Designing a minibinder for a DUF192 domain-containing protein

An exposed strand edge offers backbone hydrogen bonds, but here it lies among greasy side chains and positively charged arginines, so a partner must accommodate all three kinds of chemistry. The site belongs to a DUF192 domain-containing protein from Alcaligenaceae, and the binder has 72 residues. All structures and binding effects below are computed predictions, not experimental measurements.

Target sequence: MSLYIHSAQTFMARLLGLHARRLDGENGGLHLDPCRAVHTFGLPDAIDLVFLDRHCLPVRVVCSLPPWRIAICARARSVVELPAGYCQAHPDFAVRIRLALRP

Starting binder: GEELSGLSPEEREVLELAERAIAEAREASDDPDIVVEVLIELPDGREVEVKGNFAADDAEAVLERLRRALQQ

Modelled complex:
């Protein structure tokens, strides 16, 4: 099953409501660009974060970030939010993200 | 021009990101009892973890603790 990633391009959309909804399904992700800071306020469960550089290569992975956290990665250009445990279940997550983000 | 600041450009950028993230998170939630943990990775690989409470002026407290950690 391929990874589906929805992209959000505006900072306000990423911070005002996108995290209030649970990621649906085990192959759904959310890409926030530009974004170097993510919060998990109001989420019912943990999520995985993959911070990416300007070439969409992972620079930091935060596995199973609990609710009520803020994570900041100064080196990042963007971030992908994934269901908790996705990166452990799919060690090839970097390739899956790159394929999902291709136009 | 000369600068008399005690913070590097990278440190100021991190503080600005933290301030924005906290402000927007507070706007997304009015719950005064929530303790928020901030996890920050700096460009040089240092990691900083700070806790804040939304019930007070916790954004300034978090930023002050972060600033002190950056300047050690």

The binder's first strand pairs with the target's edge, and its first helix lies alongside. Each candidate is made from the parent sequence, meaning the best design so far.

Candidate 1 has Ile34Gln, in a loop against target Trp68, and Ile40Val, on the first strand against target Ile72. Carrying these mutations, the binder forms a predicted interaction stronger than that of the starting design, and both are kept. The new residues touch the same partners, so the contacts do not explain the gain.

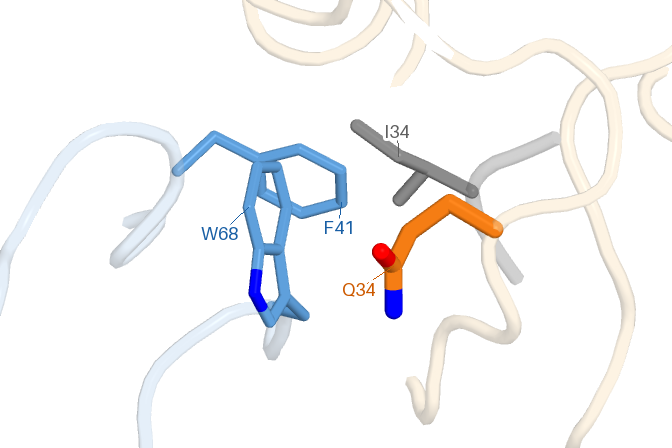
Ile34Gln beside target Phe41 and Trp68, with the old side chain gray, the new one orange and target residues blue. In every panel, a dashed line is a polar contact in that particular model; the text counts only contacts that most of the models share.

Candidate 2 has Glu37Trp and Val38Met. On the strand, Glu37 forms a salt bridge with target Arg69, and Val38 meets target Ile70. Introduce both and what you get is essentially no shift in predicted binding, so the parent stays. Trp37 rests on Arg69 without the bridge, and Met38 still meets Ile70, suggesting that this charge pair is replaceable.

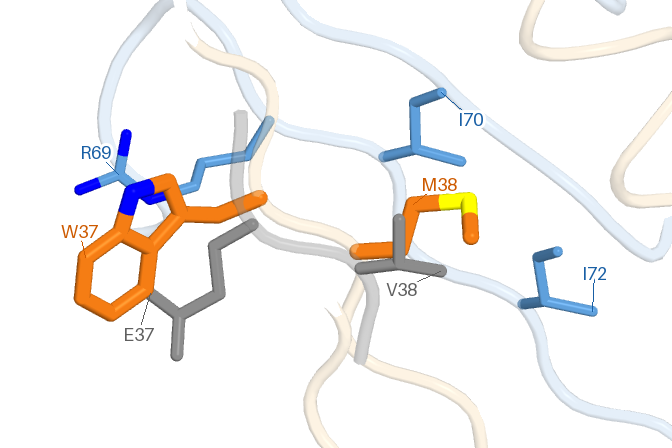
Glu37Trp and Val38Met with target Arg69, Ile70 and Ile72.

Candidate 3 combines Glu37Ile, at that same salt bridge, with Pro43Lys, in a loop touching target Ala74. In this variant, the modelled interaction is greatly strengthened, and it becomes the parent sequence. Ile37 adds a backbone hydrogen bond to target Trp68, while Lys43 reaches target Arg75 as well as Ala74. Beta-branched isoleucine may steady the strand pairing, though either mutation could be responsible.

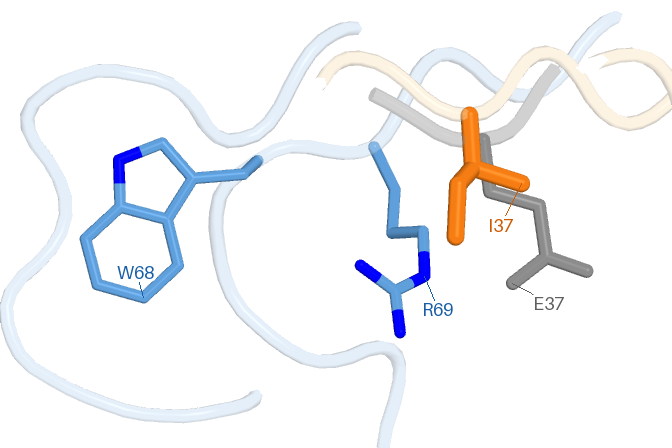
Glu37Ile with target Trp68 and Arg69.

Candidate 4 has Ile37Glu, a reversion beside target Arg69, and Glu41Val, at a strand residue bridging to target Arg60 and Arg75. The prediction for this pair: binding deteriorates versus the parent sequence. Glu37 regains its salt bridge but loses the backbone bond to target Trp68, and Val41 keeps its backbone bonds without either bridge. Both losses plausibly contribute.

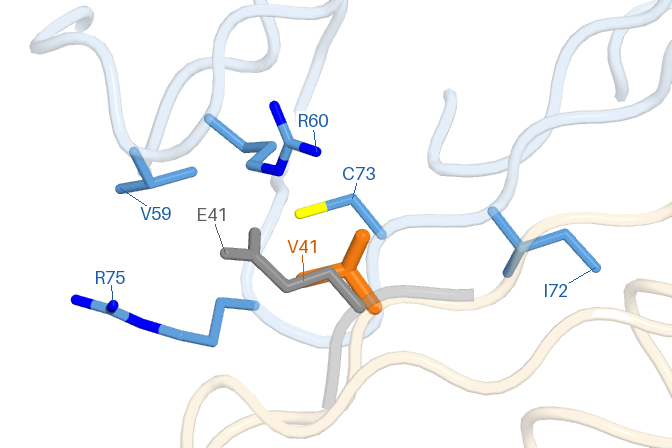
Glu41Val with target Arg60, Ile72 and Arg75.

Candidate 5 has the strand mutations Val36Ile and Leu42Ala. Val36 sits against target Phe41 and Ile70, while Leu42 grazes target Ala74 and Arg75. Given these changes, the model expects greatly diminished binding. Ile36 retains only Phe41, and Ala42 only skims Ala74. Isoleucine may fit poorly, or Leu42 may support the binder's own fold.

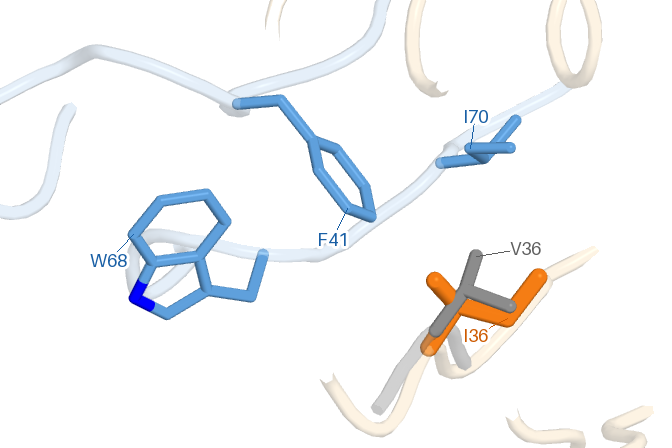
Val36Ile with target Phe41, Trp68 and Ile70.

Candidate 6 has Val36Phe, again facing target Phe41 and Ile70, and Leu39Phe, where the backbone bonds to target Ile70 and Ile72. Carrying both, the binder is predicted to interact more strongly than the parent, which it replaces. Phe36 lies against target Phe41 and Trp68, and Phe39 adds contact with target Arg60. Binder Ser29 and Asp31 also meet the aromatic patch, so fuller coverage there may help.

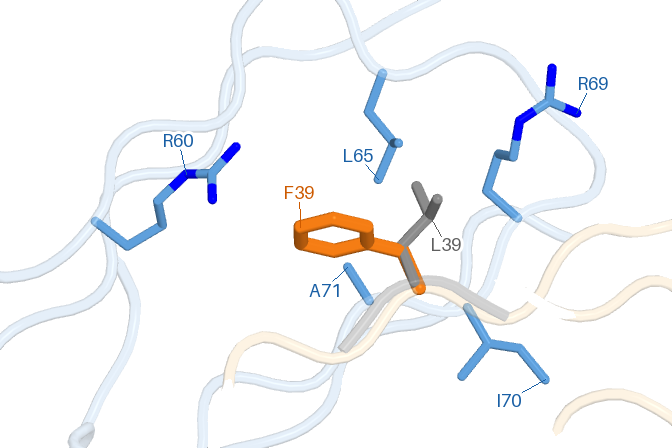
Leu39Phe with target Arg60, Ile70 and Ala71.

Candidate 7 has Glu10Leu and Glu41Ile. Helical Glu10 brushes target Ala74, and Glu41 pairs with target Arg60 and Arg75. Introduce these and predicted binding declines steeply. The binder shifts position: Leu10 meets target Arg36 and Ala74, but Ile41 loses the salt bridges and backbone bonds alike. The acid at 41 probably anchors this end of the strand.

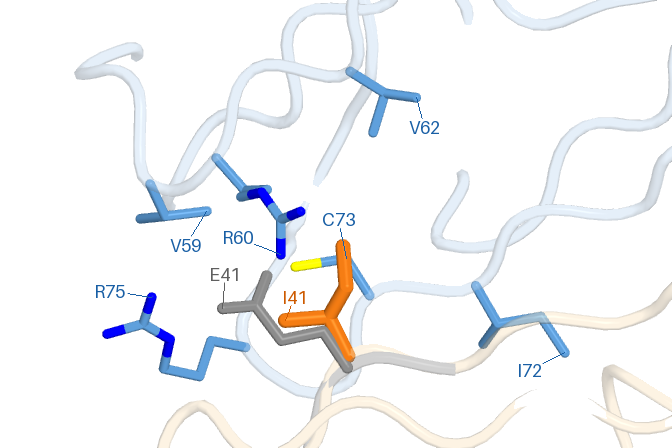
Glu41Ile with target Arg60, Ile72 and Arg75.

Candidate 8 has the loop mutations Asp30Asn and Phe54Met. Asp30 only skims target Trp68, and Phe54 leans on target Phe41. In this variant, the computed interaction is roughly preserved, and the parent stands. Asn30 has no lasting contact, while Met54 touches both aromatics, suggesting some latitude at this rim.

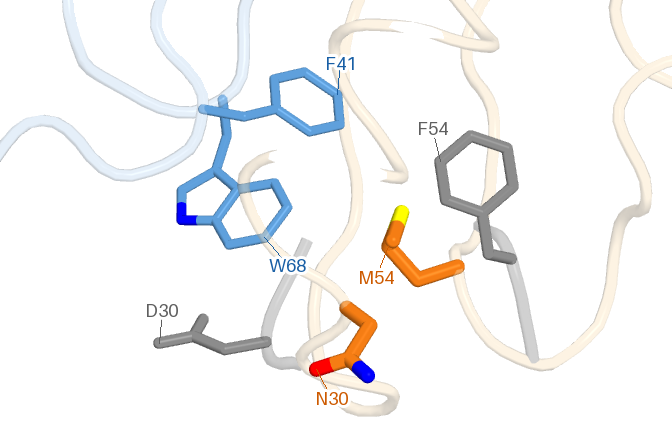
Phe54Met and Asp30Asn with target Phe41 and Trp68.

Candidate 9 has Glu10Lys and Glu24Gln on the first helix, where Glu10 grazes target Ala74 and Glu24 forms a salt bridge with target Arg14. The computed result: binding deteriorates sharply versus the parent sequence. Lys10 and Gln24 make only glancing contact with target Arg36 and His39, respectively. Losing the bridge and adding positive charge near an arginine are both likely costs.

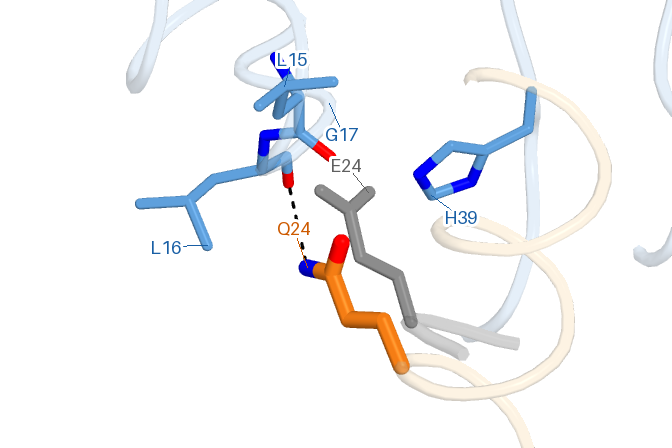
Glu24Gln near target Leu15, Leu16 and His39, with the old binder laid onto the new pose.

Candidate 10 has Gln34Tyr and Phe39Asn, whose parent residues touch target Trp68 and Arg60, respectively. Given this pair, the model expects largely unaltered binding, and neither is adopted. Tyr34 stays on Trp68, while Asn39 hydrogen-bonds to Arg60 and keeps the backbone pairing. A polar contact can apparently stand in for the ring.

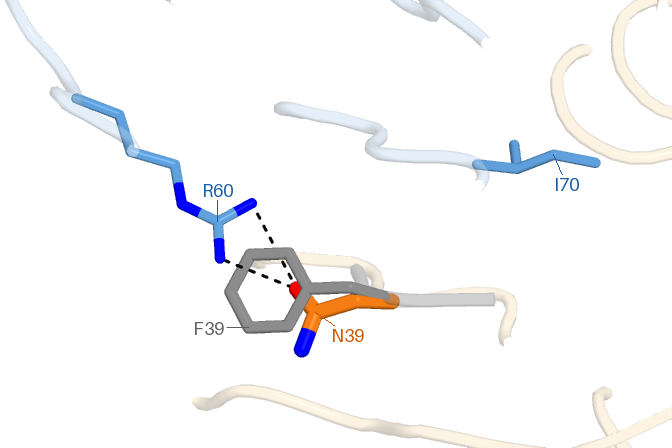
Phe39Asn with target Arg60 and Ile70.

Candidate 11 has Glu41Lys, at the partner of target Arg60 and Arg75, and Lys43Pro, which sits against target Ala74 and Arg75. Carrying them, the binder forms a far weaker predicted interaction than the parent. Position 41 loses its salt bridges and its backbone bond to Ala74, and Pro43 no longer reaches Arg75. Repulsion between Lys41 and the arginines probably contributes.

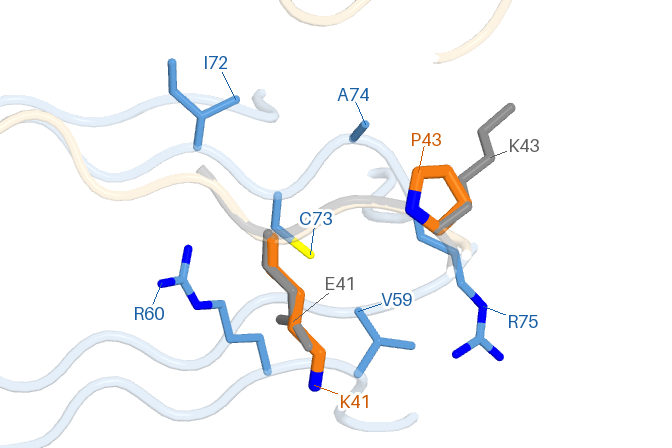
Glu41Lys and Lys43Pro with target Arg60, Ala74 and Arg75.

Candidate 12 has Phe36Leu and Lys43Leu. Phe36 spans target Phe41 and Trp68, and Lys43 spans target Ala74 and Arg75. Introduce the two leucines and what you get is a large decline in modelled binding. Leu36 trades Trp68 for target Ile70, Leu43 keeps only Arg75, and binder Ile37 loses its backbone bond to Trp68. The ring may help hold that end of the strand in place.

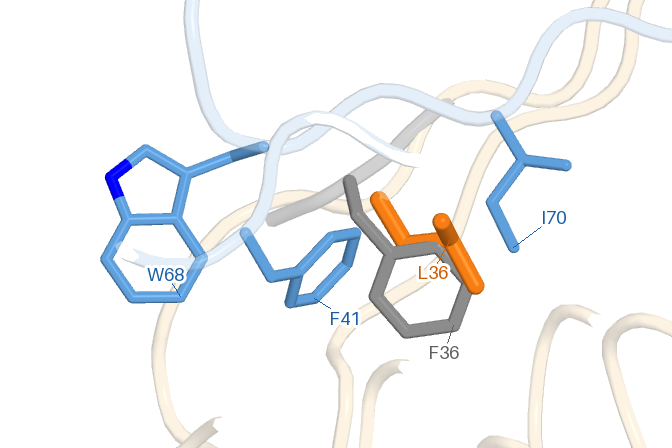
Phe36Leu with target Phe41, Trp68 and Ile70.

Candidate 13 has Val38Arg and Phe39Leu, at side chains resting on target Ile70 and Arg60, respectively. In this variant, the predicted interaction is much weakened. Leu39 still touches Arg60, but the backbone bond to Ile70 moves from position 39 to Arg38. Since earlier parents had leucine at 39, the likelier culprit is the charge placed at a hydrophobic contact.

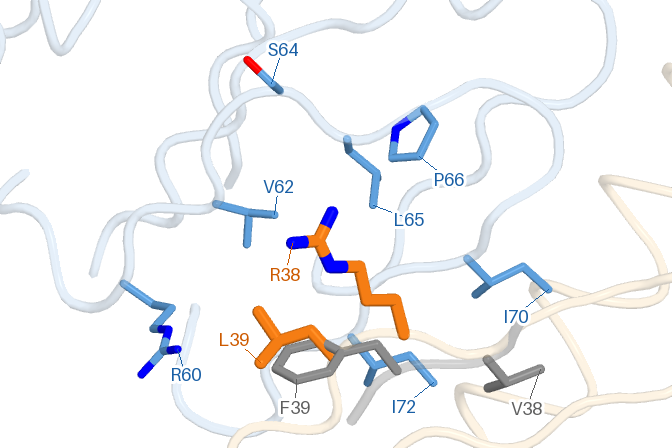
Phe39Leu and Val38Arg with target Arg60, Ile70 and Ile72.

Candidate 14 has Leu17Phe and Val35Ile. Helical Leu17 nestles against target Arg36 and Ile72, and loop residue Val35 brushes target Trp68. The prediction here: binding falls far below that of the parent sequence. Ile35 remains marginal, Phe17 meets target Ala37 and Ile72, and binder Glu24 and Ala25 lose contacts farther along the helix. The bulky ring may be displacing that helix.

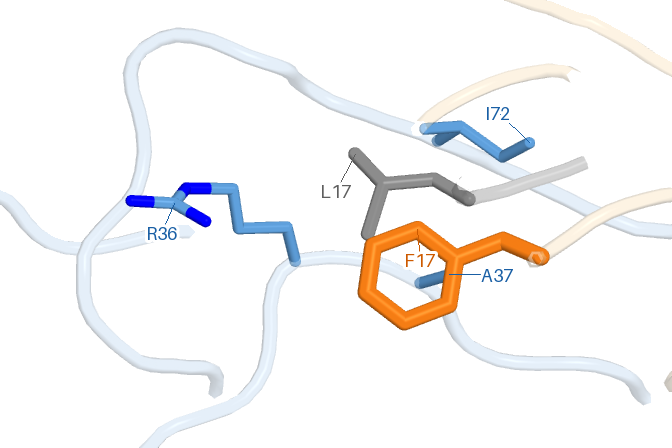
Leu17Phe with target Arg36, Ala37 and Ile72.

Candidate 15 has Glu24Arg, at the bridge to target Arg14, and Leu42Phe, at the fringe of target Ala74 and Arg75. Given these mutations, the model expects severely diminished binding. Phe42 stays peripheral, Arg24 merely grazes target His39, and binder Ala25 leaves target His39 and Ile70. Reversing the charge near Arg14 plausibly loosens the helix.

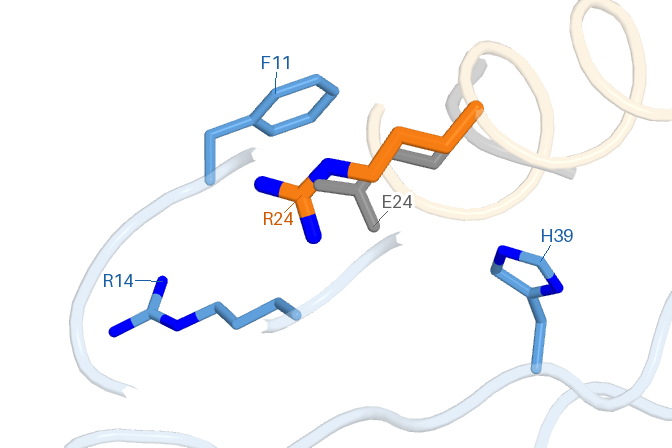
Glu24Arg with target Phe11, Arg14 and His39.

Candidate 16 has Asp31Leu and Leu42Glu. Loop residue Asp31 rests on target Trp68, and Leu42 lightly touches target Ala74 and Arg75. Carrying both, the binder is predicted to interact far more weakly than the parent. Leu31 keeps Trp68, Glu42 has no stable contact, and binder Phe36 and Phe39 part from target Trp68 and Arg60, respectively. Every candidate replacing Leu42 fares badly, hinting at a structural role, although each carries a second mutation.

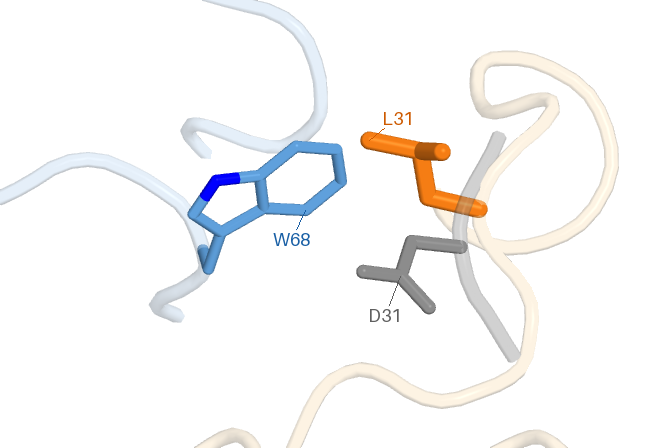
Asp31Leu with target Trp68.

The best design is candidate 6, which carries Ile34Gln, Val36Phe, Glu37Ile, Leu39Phe, Ile40Val and Pro43Lys. Its interface is confidently modelled, and its predicted binding is far better than that of the start.

Final binder: GEELSGLSPEEREVLELAERAIAEAREASDDPDQVFIVFVELKDGREVEVKGNFAADDAEAVLERLRRALQQ

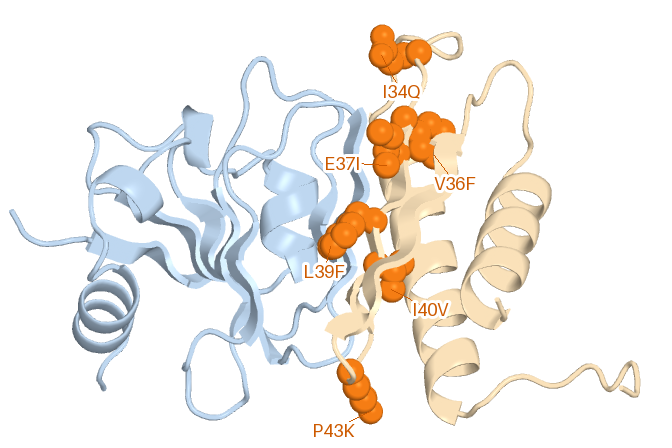
The final complex, with the target pale blue, the binder pale orange and side chains that differ from the start as orange spheres.

The predictions favor a binder strand whose backbone at positions 37, 39 and 41 pairs with target Trp68, Ile70, Ile72 and Ala74. Because mutations come in pairs, individual side-chain preferences remain inferences. They point to an aromatic at 36 against target Phe41 and Trp68, isoleucine at 37, and modest hydrophobic residues at 38 and 40 over target Ile70 and Ile72. Acids are favored at 41, for target Arg60 and Arg75, and at 24, for target Arg14. Position 39 can meet Arg60 with a ring or an amide, and positions 30, 34 and 54 appear tolerant.

The predictions also favor keeping binder Leu17, Leu42 and Lys43. They argue against neutralizing or reversing the acids at 24 and 41, placing arginine at 38, or crowding the helix at 17.